User: The target is an RNA polymerase sigma-70 region 4 domain-containing protein from Anaerobacillus, possibly just one domain of it: MIKTSISSEDSILFLEMTGWLESPNYKQKLYRRLPYVKILKDFKSDERKKFISIYNDMKYLLLDKEIDILDRLYGVNNEKCSSLREIGEWLGVGPGRVRQIRNKAETKMCREIKRRIVKAEELE

The starting binder is a nanobody: EVQLLESGGGLVQPGGSLRLSCAASGRPLFRYRIGWFRQAPGKGREFVATIGFTGLNTYYGDSVKGRFTISRDNSKNTAYLQMNSLRAEDTAVYYCAARHLLDDVDDPSGGYDYWGQGTQVTVSS

The predicted pose of the binder on its target:
């Protein structure tokens, strides 16, 4: 078993791919996570591999239900990334509720990643 | 602090191409959103293009969309602006600028705190 410390580069990629680094106010046809959806679905891309590695390291912050939803959304141990609608069907809820749970779970991970980046910057 | 140095400017004929480089030192480029701006004589500074931290998300000003391409190579600590189909109105000093990932700005064209000295691009026959 190899323990790998997570690089700040990979952490920044994770923040960018979840839309955490972009303004939520995209009225000018800028969508914060849309450019990265294709990359996450490309199971061969290095960006996806780094994203999933960070996700696996951050799972300890999450509830079991949140992990189940995110594993399906990100395609972990699966042949594809499931849609919000598909996951909602599995859970017996609407896709809006799945989106809310995804957002809360991603906030937990991204907040911790940002805290670590700030701490690392203070030590340099 | 990050330090930026532009290069690749020069004289080019209308319809020609140039590639500008922005070399970063002092800090790793991957921590910064990178923007290109330009200032023509007697005019204010104009937003040209910006690229996200990993190179995957780009935005362009309307006057250059379709003709210019911003890119970055974080392993070389360098960003680029490929300028094609150049026109006389593209004549300006071009500046590279950086915005730290921790700055909370809601406009991809704003919040740039670190600037290079600029490189001159002249489009003329």
């Amino acid at each position: 078993m190899i323990k790998t410390s997570i690089s700040s580069e990979d952490s920044i990629l994770f923040l960018e791919m979840t839309g955490w680094l972009e303004s939520p106010n995209y009225k000018q046809k800028l969508y914060r996570r849309l450019p990265y959806v294709k990359i996450l679905k490309d199971f061969k891309s290095d960006e996806r591999k780094k994203f999933i590695s960070i996700y696996n390291d951050m799972k300890y912050l999450l509830l079991d239900k949140e992990i189940d939803i995110l594993d399906r959304l990100y395609g972990v141990n699966n042949e594809k990334c499931s849609s919000l609608r598909e996951i909602g069907e599995w859970l017996g809820v609407g896709p809006g509720r799945v989106r809310q749970i995804r957002n809360k779970a991603e906030t937990k991970m991204c907040r911790e990643i940002k805290r670590r980046i700030v701490k690392a910057e203070e030590l340099e | 602090e990050v330090q930026l140095l532009e290069s690749g400017g020069g004289l080019v004929q209308p319809g020609g191409s140039l590639r500008l480089s922005c070399a970063a030192s002092g800090r790793p480029l991957f921590r910064y959103r990178i923007g290109w701006f330009r200032q023509a004589p007697g005019k204010g500074r104009e937003f040209v293009a910006t690229i996200g931290f990993t190179g995957l998300n780009t935005y362009y000003g309307d006057s250059v969309k379709g003709r210019f391409t911003i890119s970055r190579d974080n392993s070389k600590n360098t960003a680029y602006l490929q300028m094609n189909s150049l026109r006389a109105e593209d004549t300006a000093v071009y500046y590279c600028a950086a915005r730290h990932l921790l700055d909370d700005v809601d406009d991809p064209s704003g919040g740039y705190d670190y600037w290079g000295q600029g490189t001159q691009v002249t489009v003329s026959s």

Where do they meet?

Advisor: The site is mostly helical. The target offers hydrophobic side chains such as I12, L13, L15, L21, I117 and V118, among the acidic E9, E16, E22, E121 and E124. All three CDR loops of the nanobody take part, and its residues are numbered sequentially along the chain. Every structure and binding effect here is a prediction, not a measurement.

User: What does F30H do in CDR1?

Advisor: This candidate ranks worse than the starting design, our baseline. F30 rests against the target's S8, E9 and I12, whereas the histidine version cannot be placed reliably, so its contacts are unknown.

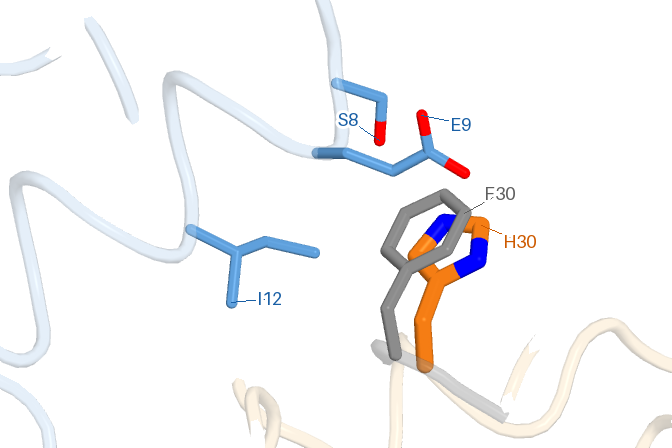
F30H beside target S8, E9 and I12, with the old side chain in gray, the new one in orange and target residues in blue. Here and below, any dashes link polar atoms that lie close in one sampled model; the discussion ignores those that don't recur across predictions.

User: And F30N?

Advisor: The predicted effect is negative, and again the binding geometry is uncertain. Asparagine is small and polar, so it may be a poor substitute for a ring against target I12. F30 stays.

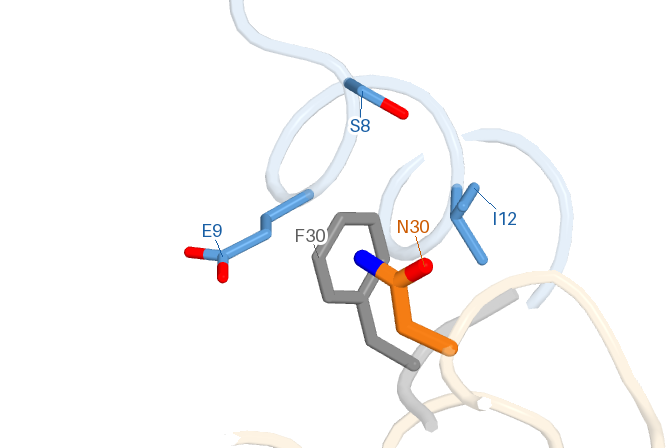
F30N with target S8, E9 and I12.

User: What about R31Y, next door?

Advisor: It gives a predicted gain and becomes the baseline. R31 forms salt bridges with target E121 and E124. Tyrosine gives these up but lies against both glutamates, hydrogen bonds to E124 and reaches the hydrophobic I12 and I117. The binder's H100 also settles against E121, while its L101 leaves I117. A ring with a polar tip seems to suit this mixed surface better than a positive charge does.

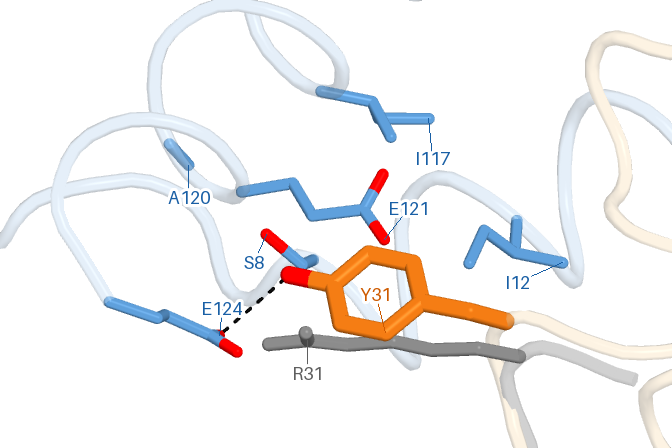
R31Y with target I12, I117, E121 and E124.

User: How does L102F fare in CDR3?

Advisor: It is expected to enhance affinity, and is carried forward. Leucine touches target K114 and V118, and phenylalanine extends that to L15, L21 and I117. The larger ring probably fills a hydrophobic patch more completely, though the binder's overall position also shifts.

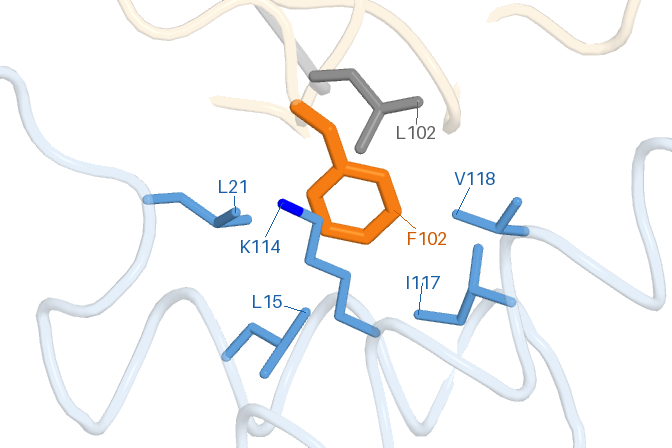
L102F with target L15, L21, K114, I117 and V118.

User: What happens with F53P in CDR2?

Advisor: The candidate ranks better, so P53 joins the baseline. Proline keeps phenylalanine's contact with target I12 and L21 but loses a backbone hydrogen bond to E16. Elsewhere, the binder's N74 gains a hydrogen bond to E9 and its Y31 leaves I12. These contacts do not clearly explain the gain, although proline might favor a suitable loop shape.

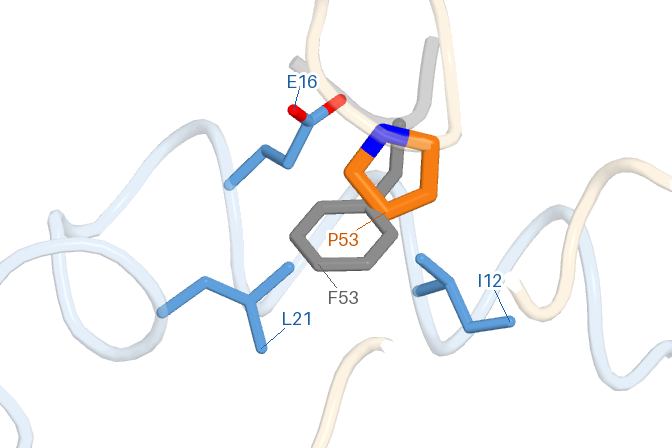
F53P with target I12, E16 and L21.

User: What does H100K do opposite the target's E121?

Advisor: It brings a large predicted loss. Histidine sits against E121 and hydrogen bonds to it, while lysine makes no lasting contact with the target. The flexible chain apparently cannot replace a well-placed ring, despite its complementary charge.

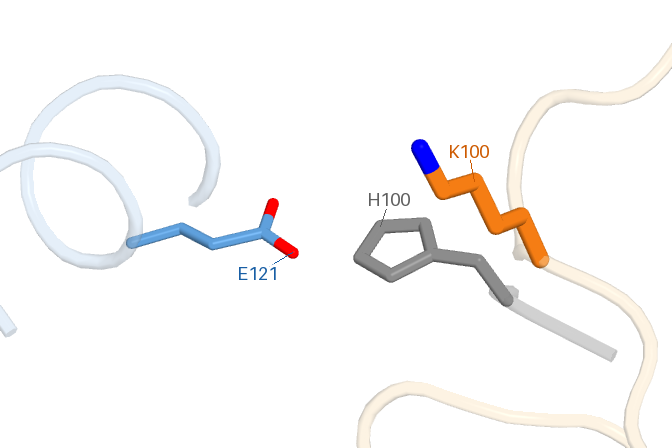
H100K with target E121.

User: And F102Y?

Advisor: That swap is computed to be unfavorable. Tyrosine keeps target K114 and V118 but loses L15, L21 and I117, and the binder's P53 comes away from I12. The added hydroxyl is probably hard to accommodate in the hydrophobic patch.

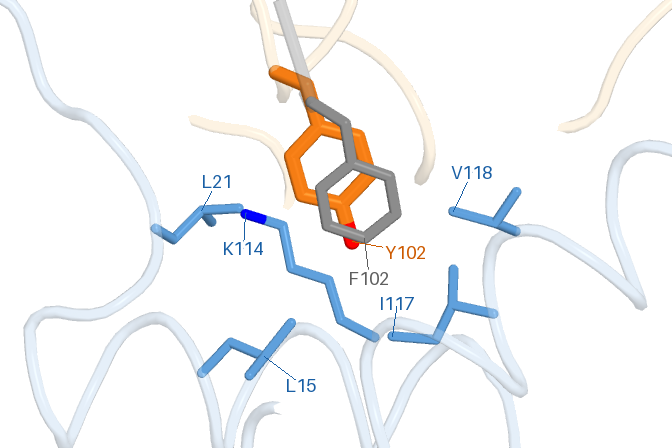
F102Y with target L15, L21, K114, I117 and V118.

User: How does Y31L compare with the baseline?

Advisor: It ranks worse. Tyrosine spans target I117, E121 and E124, while leucine touches only E121. It seems to lack the reach, and its side chain cannot hydrogen bond to E124.

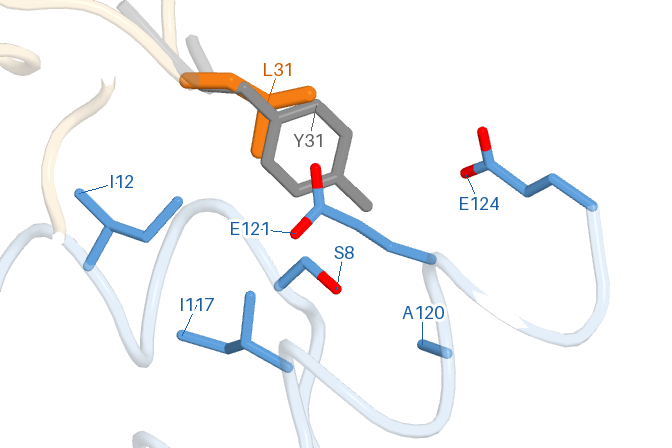
Y31L with target I117, E121 and E124.

User: What about L56G in CDR2?

Advisor: The swap is expected to reduce affinity. In the baseline, leucine nestles against target L13 and Y36. Glycine makes a backbone hydrogen bond to Y36, which apparently does not compensate for the missing hydrophobic side chain.

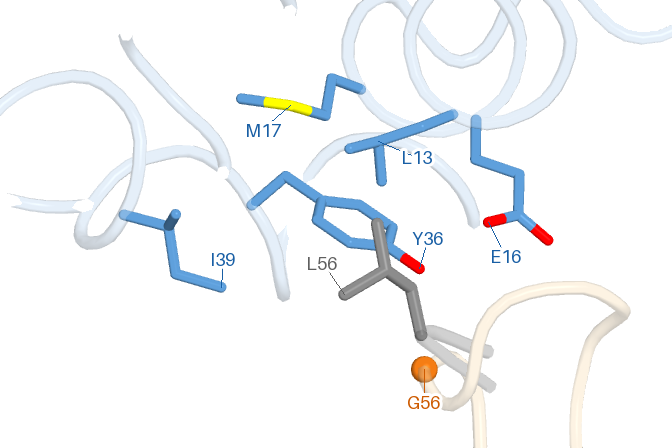
L56G with target L13 and Y36.

User: What does H100Y give?

Advisor: A predicted loss. Like histidine, tyrosine lies against target E121 and hydrogen bonds to it, so its own contacts do not explain the result. The binder's Y31 stops resting against E124, which hints that the larger ring disturbs its surroundings.

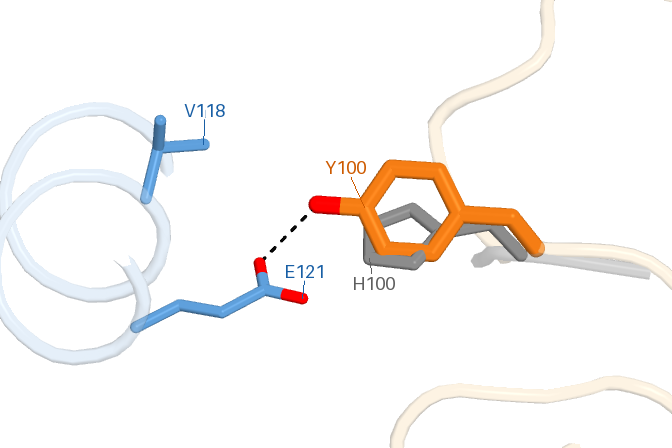
H100Y with target V118 and E121.

User: And Y31T?

Advisor: The predicted effect is strongly negative. Threonine hydrogen bonds to target E121, but tyrosine's coverage of I117, E121 and E124 is gone, along with its bond to E124. A hydroxyl on a short side chain appears insufficient.

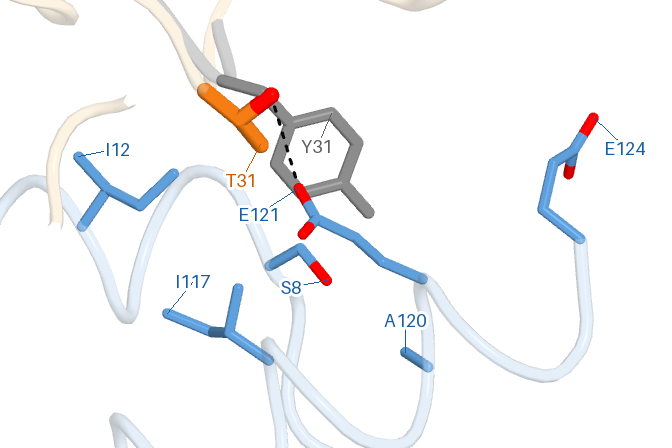
Y31T with target I117, E121 and E124.

User: How does P53E do?

Advisor: It ranks about the same, and proline stays. Glutamate keeps contact with target I12, loses L21 and brings a negative charge near E16. The binder's R27 also loses its salt bridge to E121. These changes look costly, so the contacts do not account for the neutral result.

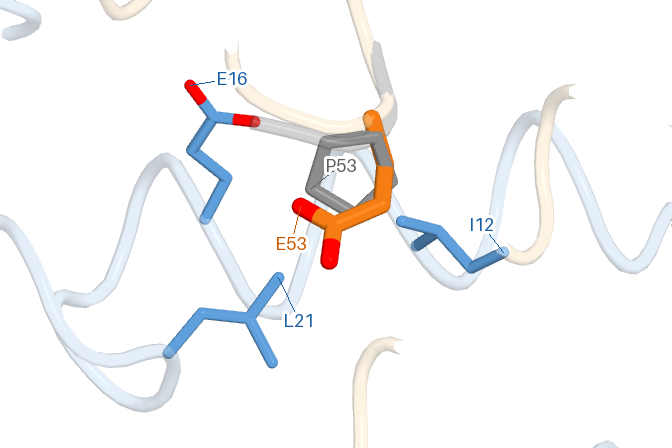
P53E with target I12, E16 and L21.

User: What about Y31F?

Advisor: It is computed to be unfavorable. Phenylalanine still covers target I117, E121 and E124, but cannot hydrogen bond to E124. Since only the hydroxyl is removed, this suggests that the bond matters in addition to the ring.

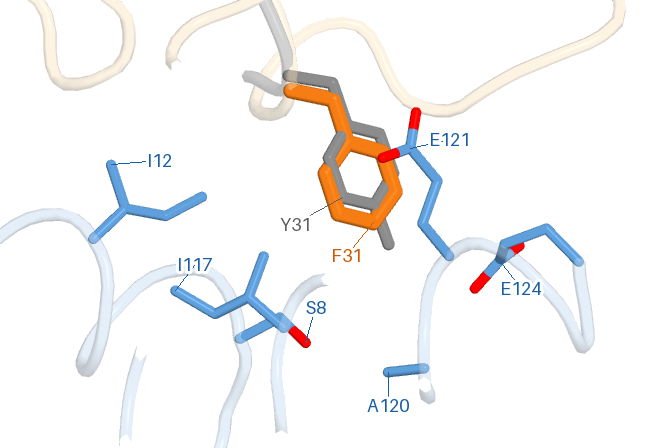
Y31F with target I117, E121 and E124.

User: What does Y59R change in CDR2?

Advisor: The predicted effect is neutral, so Y59 remains. Tyrosine only grazes target E22, and arginine finds no stable partner. There is probably little to lose here, and no salt bridge appears.

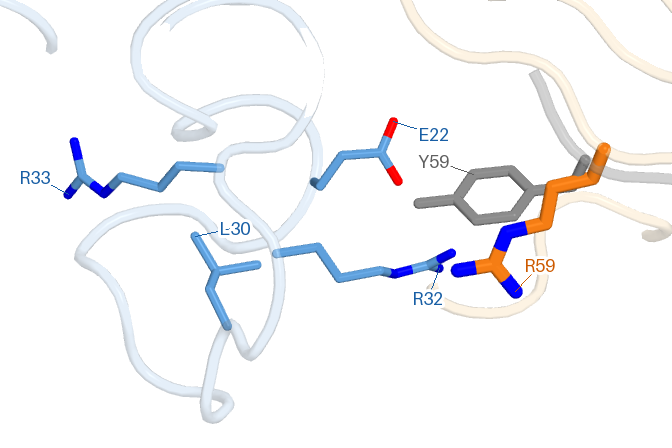
Y59R with target E22, L30, R32 and R33.

User: And P28A in CDR1?

Advisor: The ranking is essentially unchanged, and P28 is kept. Proline just brushes target E124 and alanine has no persistent contact, as fits a position at the rim of the interface.

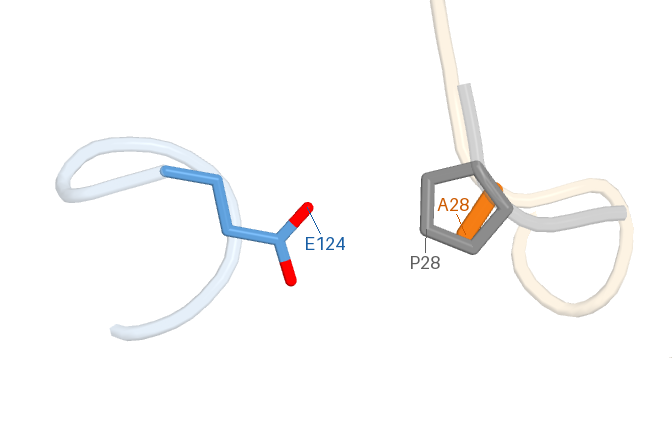
P28A with target E124.

User: What comes of T54A in CDR2?

Advisor: The predicted effect is positive, making this the new baseline. Alanine gives up threonine's contact with target I12 and its side-chain hydrogen bond to E16, but stays against L13 and E16 and keeps the backbone bond to E16. The binder's L56 and N57 now form their own backbone bonds to E16. L56 also trades Y36 for M17, and the binder's N74 loses its bond to E9. The smaller side chain may let the loop settle around E16.

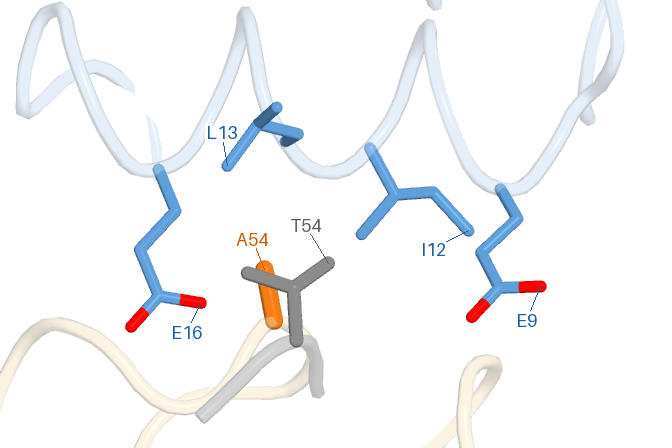
T54A with target E9, I12, L13 and E16.

User: What does F30H do on this baseline?

Advisor: It ranks about level, so F30 is retained. Histidine lies against target E9 and I12 just as phenylalanine does, and the binder's N57 picks up P35. The same swap ranks worse in the starting design, so the interface built since then may make this position more tolerant.

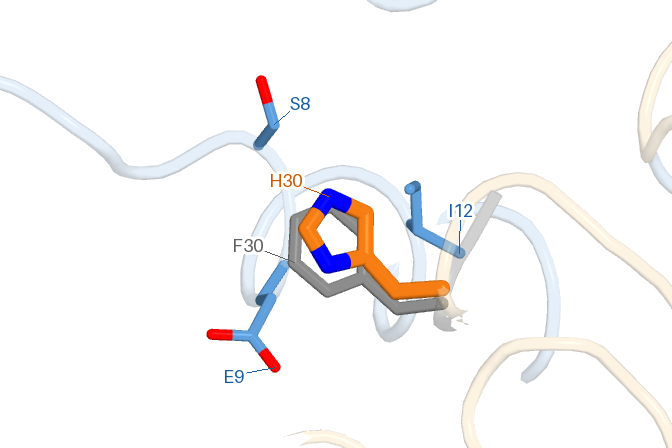
F30H with target S8, E9 and I12.

User: Which design is best overall?

Advisor: The one carrying R31Y, F53P, T54A and L102F, which ranks far better than the start and has a confidently predicted interface: EVQLLESGGGLVQPGGSLRLSCAASGRPLFYYRIGWFRQAPGKGREFVATIGPAGLNTYYGDSVKGRFTISRDNSKNTAYLQMNSLRAEDTAVYYCAARHLFDDVDDPSGGYDYWGQGTQVTVSS

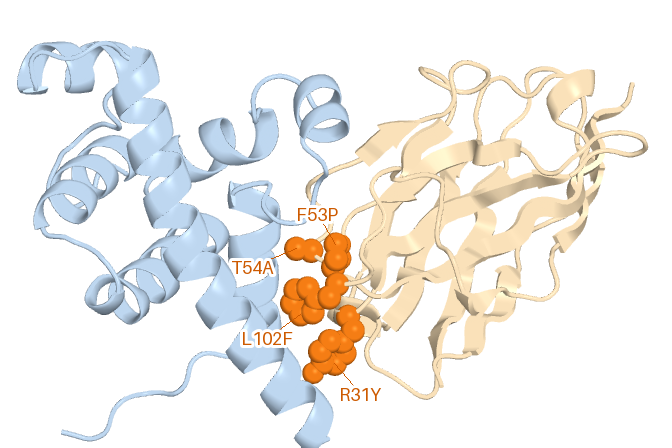
The whole final complex, with the target in pale blue, the binder in pale orange and side chains that differ from the start as orange spheres.

User: So what does this target want from a binder?

Advisor: The predictions favor hydrophobic coverage with well-placed hydrogen bonds. Binder position 102 does best with phenylalanine, against target L15, L21, K114, I117 and V118. Position 31 favors tyrosine, with its ring against E121 and E124 and its hydroxyl bonded to E124, and position 100 favors histidine at E121.

In CDR2, they favor proline at 53 near target I12 and L21, though glutamate ranks similarly. A small alanine at 54 goes with backbone bonds from the loop to E16, and leucine at 56 covers L13, M17, P35 and I39. Position 30 takes a ring against E9 and I12, with phenylalanine the more consistent choice. The binder's R27 and R33 form salt bridges to E121 and E22, and its L101 touches I12 and L21, but these positions are untested.

The predictions disfavor a short side chain or a missing hydroxyl at 31, an added hydroxyl at 102, lysine or tyrosine at 100, glycine at 56 and, in the starting design, histidine or asparagine at 30. Although the site is acidic, neither added positive charge, at 59 or at 100, brings a predicted gain.